Side-chain changes in a minibinder against a flavodoxin-like protein

The target is a flavodoxin-like domain-containing protein from Spirochaetota, and the sequence used here may be one domain of it. Its binding site combines a helix rich in nonpolar side chains with several loops and parts of neighbouring helices.

Target sequence: MKPIVISYSLTGNNAALAKRIASKLQADLVVVAEPKRRTMGTTIADLLLNRSPKVRFVLYDESQYDFALFVGPVWIGHPATPLRRPLKKLVPTIGSYGFATISGGADGPNAKLGMYLRKLVNRDPALLLDLSIAKLLPPGSEISREITSAYRITDAEVEQLAQQVVETLK

Starting minibinder, 80 residues: GTFSINFGKVDDESNADTRRVIREFFRMHDREMKARGRSVVLTEVVDDGTATITLTFATEADVAEADRAFSAFMRLYIRV

Structure prediction before any mutation:
Amino acid sequence: MKPIVISYSLTGNNAALAKRIASKLQADLVVVAEPKRRTMGTTIADLLLNRSPKVRFVLYDESQYDFALFVGPVWIGHPATPLRRPLKKLVPTIGSYGFATISGGADGPNAKLGMYLRKLVNRDPALLLDLSIAKLLPPGSEISREITSAYRITDAEVEQLAQQVVETLK
Amino acid sequence: GTFSINFGKVDDESNADTRRVIREFFRMHDREMKARGRSVVLTEVVDDGTATITLTFATEADVAEADRAFSAFMRLYIRV
């Protein structure tokens, strides 16, 4: 298996995860960038109008890979909208893909995530990992959207979660 | 002055959760502003299957406050 890791991150949590996964797999890492600064208004419009915002990423020969692992946030149950164009471009060519996310989890699992991915690219992910911040908090901790949205993942947690992803890929 | 969001086509199930979250904010902010004694009216208008939800205030300062509050509320869902 020759994987490639495709990363988007708004706050940095998912970027750290993606970098560590790519290092453990000795895989190429592609960072998805937005040419314009993202605003709340454009994010809401993309979600409401099913828009795929412009992004920039560099991949010279997708035919050399047989698995694409997308790593990025989930926004209102959906894969983050900047991942839409990479998904639409790469999934048909590479043939098999996965999605891993550090998500908030304050309202429970993102139960529709797989369905939204399937609708977007007409193919179920081979791997879908919703790595919840709510589950990282100490037992008995208050779990709210305020706490989980502000959480910054530690290096130890990045290592733990990246190892979990790699073990699942085996 | 007004603060409005256009939902697009209301029969699009792919954005149903996004519409629900936005309506939650509009209803919550309407209640909070009324509780503070502010002049506010919440309306939702559907025209040709396209909906717009609006908060109407007497002052532009209240419109600006609603815009900031909306951004803060939505950040709880647009994160990590």

Every structure and binding outcome described here comes from computational prediction, not measurement. Each step alters the baseline, meaning the best design so far, and is compared with it. All changes are in the binder.

Step 1. Which tag fits the S14→D variant: better, worse or tie?

Result: A predicted tie. In the binder's first helix, S14 hydrogen-bonds to target N50 and, through its backbone, to target H78. Aspartate keeps the backbone bond but exchanges the N50 bond for a salt bridge with target K119. One polar contact may simply compensate for the other, and the baseline keeps serine.

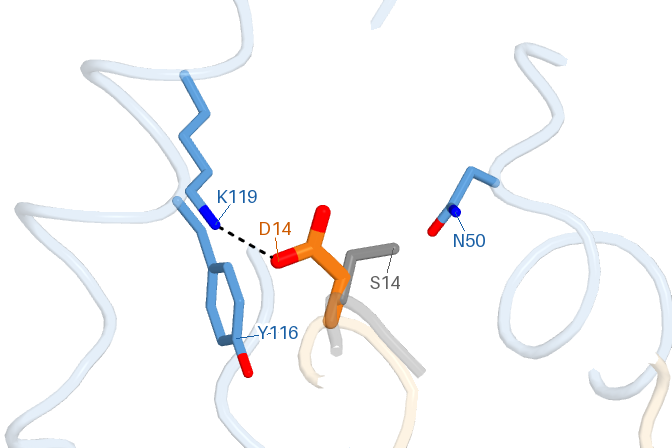
S14→D beside target N50, Y116 and K119, with the old side chain in gray, the new one in orange and target residues in blue. Only one of the repeated predictions is pictured each time, with dashes for its possible hydrogen bonds; the text counts only contacts that most of the models share.

Step 2. Is the combination of R19→Y, I78→K and V80→I affinity-enhancing, affinity-reducing or affinity-neutral?

Result: Strongly affinity-reducing in the prediction. In the baseline, R19 of the first helix only grazes target L48. In the binder's tail, I78 nestles against target M40, T43, W75 and I76, while V80 rests on target S103 and makes a backbone hydrogen bond to target T11.

The variant cannot be placed reliably, so its contacts are unknown. A charged lysine in a largely nonpolar patch is a plausible cause, but the three changes are not separated. None is kept.

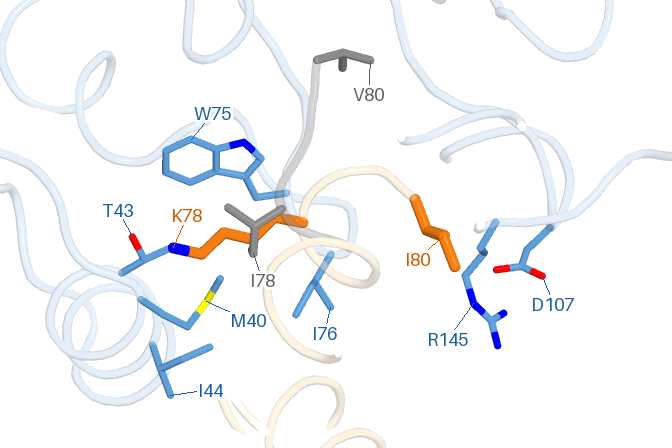
V80→I and I78→K, with the variant laid onto the baseline's pose, near target M40, T43, I44, W75 and I76.

Step 3. Does D17→L improve binding, or is it a liability?

Result: Neither; it is modelled as neutral. D17, in the binder's first helix, forms a salt bridge with target K112 and a hydrogen bond to target Y116. Leucine instead lies against both and against target I76. Binder E13 picks up a salt bridge with K112, and binder T18 gains contact with target I76. These gains may offset the lost bonds. The baseline stands.

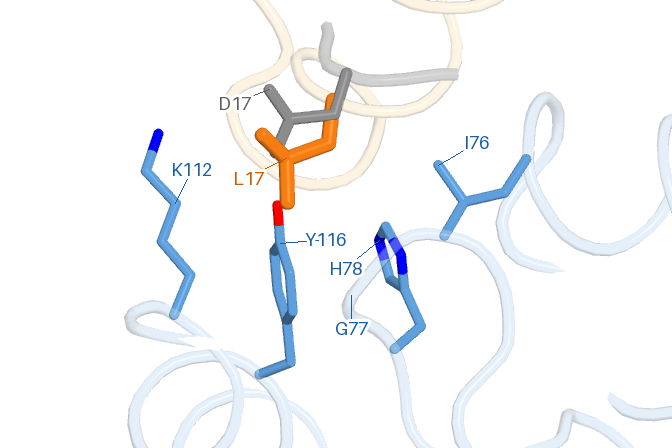
D17→L with target I76, H78, K112 and Y116.

Step 4. Is V80→N harmful or helpful?

Result: Helpful, according to the prediction. Valine at the binder's C-terminus touches target S103 and bonds through its backbone to target T11. Asparagine keeps the T11 bond and adds backbone hydrogen bonds to target S9 and N14, a hydrogen bond to target N13 and contact with target P73.

An amide can both donate and accept hydrogen bonds, which probably suits this polar junction of loop and helix better than valine's hydrocarbon does. V80→N enters the baseline.

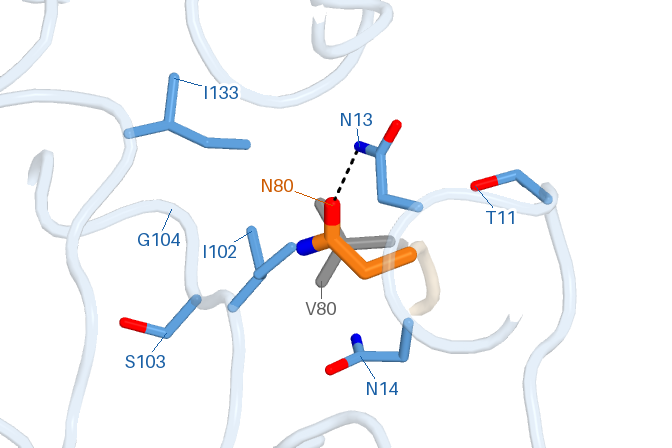
V80→N among target T11, N13, N14, I102 and S103.

Step 5. A colleague thinks the T18→F variant binds more poorly than the baseline. Is that so?

Result: Yes, predicted binding is weaker. T18, in the binder's first helix, sits against target L48 and I76. Phenylalanine touches these and also target L47 and H78. In the tail, binder R79 gains a hydrogen bond to the backbone of target S149, but binder I78 loses contact with target T43. The bulky ring may shift how the binder sits, costing more than its extra contacts return. Threonine stays.

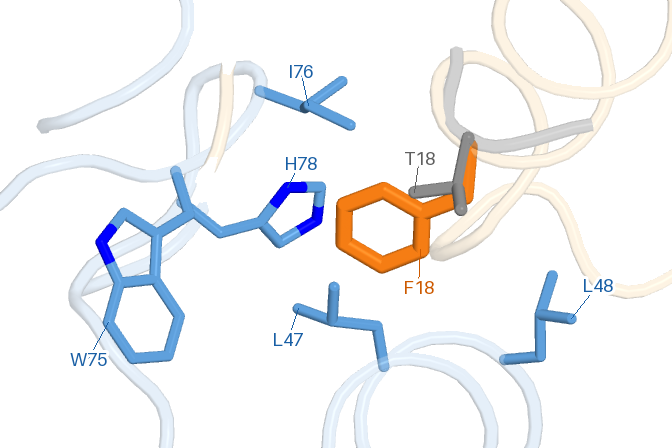
T18→F with target L47, L48, W75, I76 and H78.

Step 6. What effect does L76→S have on affinity for the target?

Result: Computed affinity decreases. L76, near the end of the binder's second helix, leans on target R145 and E146. Serine still touches R145 and hydrogen-bonds to it, but no longer reaches E146, and binder S71 loses contact with target M40. Charged side chains have hydrocarbon stems, and covering them with leucine seems worth more than the new bond. The change is dropped.

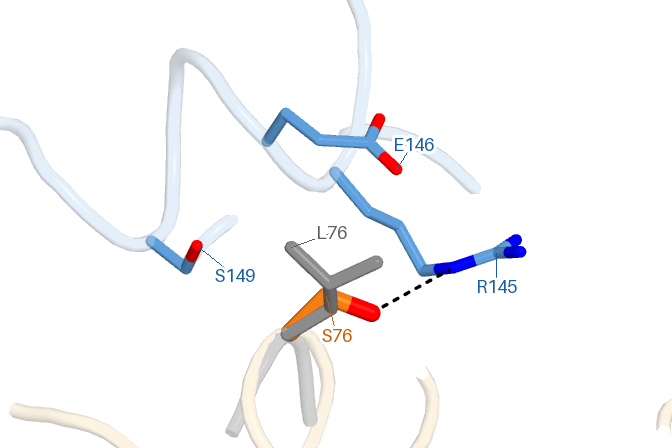
L76→S next to target R145, E146 and S149.

Step 7. Which tag fits the variant carrying F7→L, N15→T and R79→H: better, worse or tie?

Result: Better, as predicted by the model. On the binder's first strand, F7 lies against target L48, which the smaller leucine only brushes. In the first helix, threonine keeps N15's contact with L48 but loses the hydrogen bond to that residue's backbone. In the tail, histidine does what R79 does, touching target S149 and making a backbone hydrogen bond to target W75.

Elsewhere, binder S14 loses its bond to target N50, while binder N80 now touches target I102 and hydrogen-bonds to its backbone. A better-seated tail could explain the gain, though no single change can be credited. All three are carried forward.

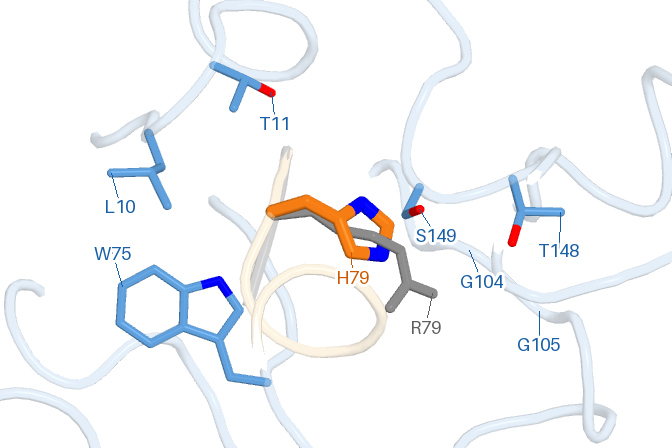
R79→H with target L10, T11, W75, T148 and S149.

Step 8. Is N6→F affinity-enhancing, affinity-reducing or affinity-neutral?

Result: Affinity-neutral, as modelled. N6, on the binder's first strand, scarcely reaches target L48 and L49, whereas phenylalanine settles onto L49. Binder S14 regains its bond to target N50, and binder I78 gains contact with target I76. The contacts do not explain why these additions bring no benefit. The baseline is unchanged.

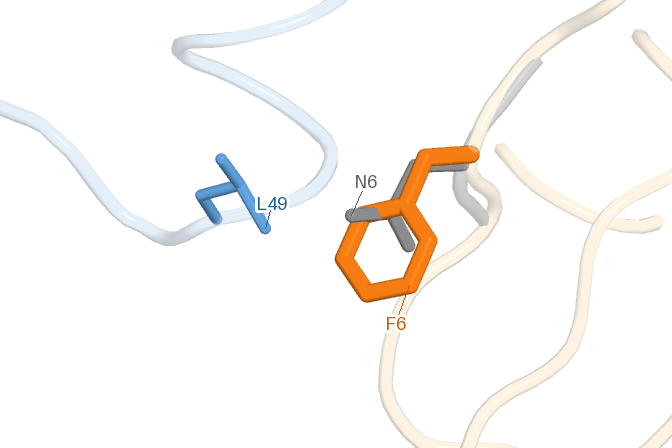
N6→F beside target L49.

Step 9. Does M74→Y improve binding, or is it a liability?

Result: It is predicted to be a severe liability. M74, in the binder's second helix, presses against target M40 and I44. Tyrosine touches the same pair, and binder N80 even gains a bond between its backbone and that of target N14, so the contacts alone do not account for the loss. Possibly flexible methionine moulds to this nonpolar surface in a way that a rigid, hydroxyl-tipped ring cannot. Methionine stays.

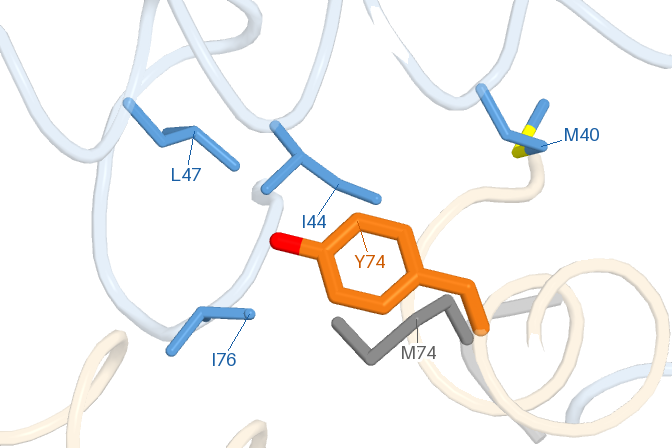
M74→Y with target M40, I44, L47 and I76.

Step 10. Is D17→E harmful or helpful?

Result: Neither, going by the prediction. Binder D17 forms a salt bridge with target K112. Glutamate has the same charge and one more carbon, but gives up the bridge and rests on target I76, which binder I78 also comes to touch. Together with the leucine variant, this suggests that the bridge from position 17 is dispensable. Aspartate remains.

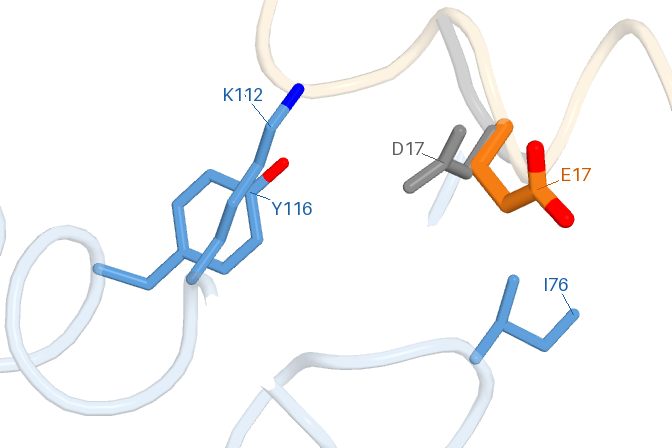
D17→E near target I76, K112 and Y116.

Step 11. A colleague thinks the I22→V variant binds more poorly than the baseline. Is that so?

Result: No, it is predicted to bind more strongly. I22, in the binder's first helix, contacts target L48. Valine, one carbon smaller, only skims target I44 and L48, while binder I78 gains contact with I44. Trimming this side chain may let the tail settle more closely against the target's helix. I22→V joins the baseline.

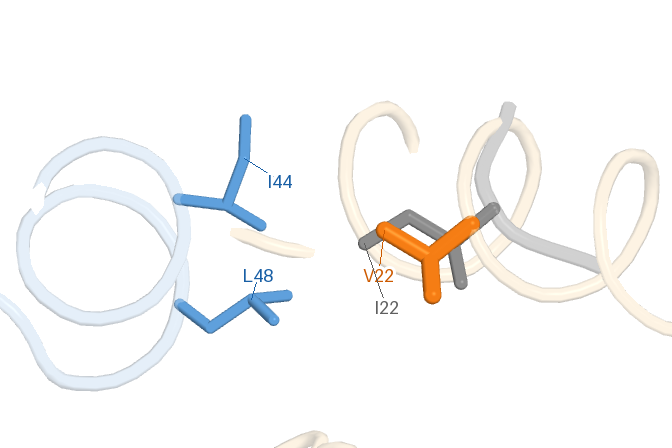
I22→V with target I44 and L48.

Step 12. What effect does T15→V have on affinity for the target?

Result: No discernible effect on computed affinity. Threonine and valine have similar branched shapes, and at this first-helix position both lie against target L48, so the hydroxyl appears unimportant. Binder S14 gains a backbone hydrogen bond to target Y116, and binder S71 loses contact with target M40. The baseline keeps threonine.

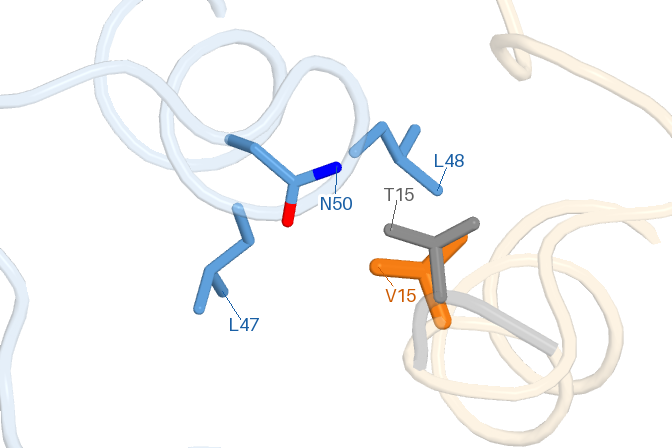
T15→V beside target L47, L48 and N50.

Step 13. Which tag fits the variant carrying G8→M, D17→H and M74→Y: better, worse or tie?

Result: Worse in the prediction, by a large margin. In the baseline, G8 on the first strand is only just in reach of target L48 and L49, as binder D17 now is of target I76 and K112. Binder M74 sits against target M40 and I44.

No dependable pose emerges for the variant. M74→Y is the likeliest cause, given its large predicted cost alone, although the other changes may contribute. None is kept.

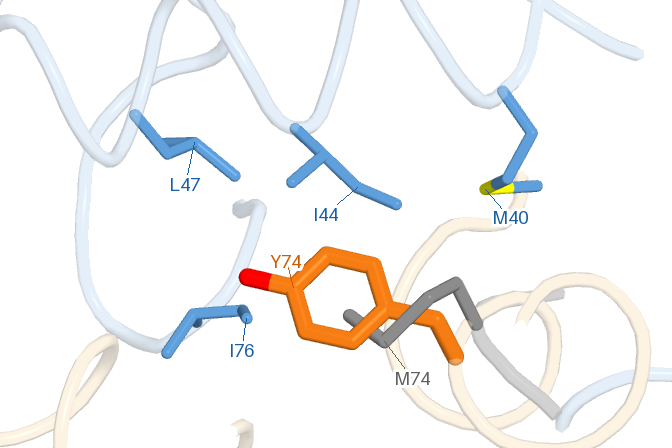
M74→Y, one of this step's changes, with target M40, I44, L47 and I76.

Step 14. Is S71→T affinity-enhancing, affinity-reducing or affinity-neutral?

Result: It is expected to be affinity-neutral. S71, in the binder's second helix, touches target M40, and threonine does the same. The added methyl group finds no new partner, which may be why it matters so little. Serine stays.

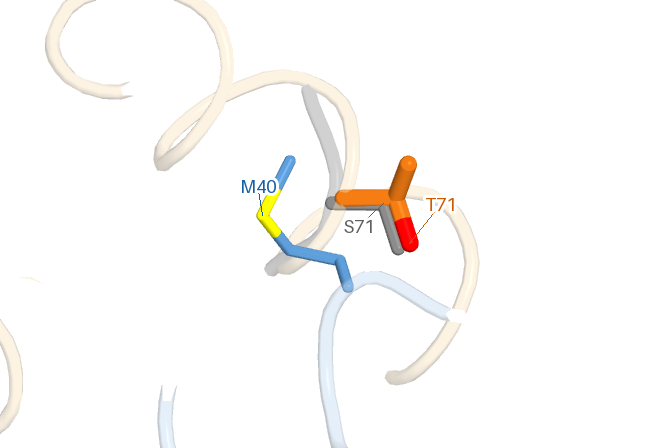
S71→T next to target M40.

Step 15. Do T15→N, T18→A and N80→F together improve binding, or are they a liability?

Result: They are a predicted liability. In the binder's first helix, N15 keeps threonine's contact with target L48 and adds hydrogen bonds to target N50, H78 and the backbones of L47 and L48. Binder A18 touches target L48 and I76, as threonine does.

At the C-terminus, phenylalanine lies against target T43 and W75, giving up asparagine's hydrogen bonds to target S9, T11, N13 and I102 and its packing against P73 and I102. Binder Y77 also loses its bond to target R145, and binder S71 its contact with target M40. Losing the terminal polar network probably outweighs the new bonds, but the changes are not tested separately. The baseline stands.

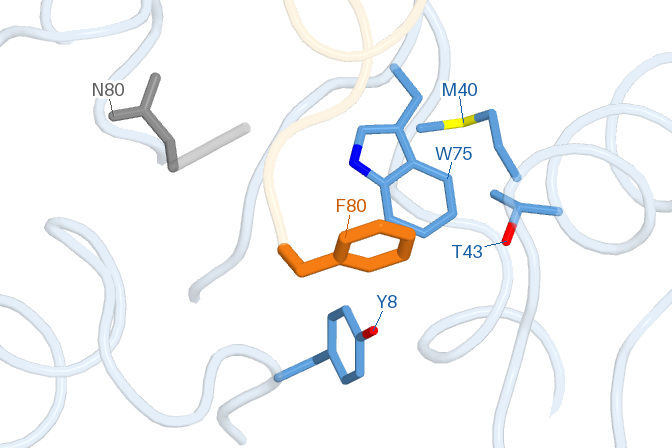
N80→F, with the old binder laid onto the new pose, near target Y8, M40, T43 and W75.

The best design overall is the baseline set in step 11. It carries F7→L, N15→T, I22→V, R79→H and V80→N, ranks far above the start in predicted binding, and has a confidently modelled interface.

Final sequence: GTFSINLGKVDDESTADTRRVVREFFRMHDREMKARGRSVVLTEVVDDGTATITLTFATEADVAEADRAFSAFMRLYIHN

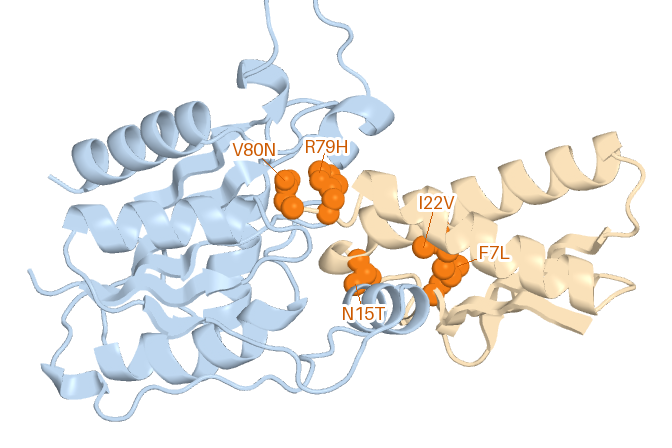
The whole final complex, with the target in pale blue, the binder in pale orange and the side chains that differ from the start as orange spheres.

Against this target, the predictions favor a nonpolar face ending in a polar anchor. Binder F70, M74 and I78 cover target M40 and I44, with I78 also reaching target W75. Binder L7, T15 and T18 meet target L48, and binder T18, V21 and Y77 meet target I76. Binder L76 and Y77 lie along target R145, with leucine preferred to serine at 76. In the tail, binder H79 bonds through its backbone to target W75, and asparagine is the favored residue at 80, hydrogen-bonding around target S9, T11, N13 and I102.

The predictions also favor modest side chains in the binder's first helix, threonine at 18 and valine at 22, while binder positions 6, 14, 15, 17 and 71 tolerate the single changes tried without gaining from them. They argue against phenylalanine at 18 and especially tyrosine at 74. Lysine at 78 and phenylalanine at 80 also look worth avoiding, though that evidence comes only from combined changes.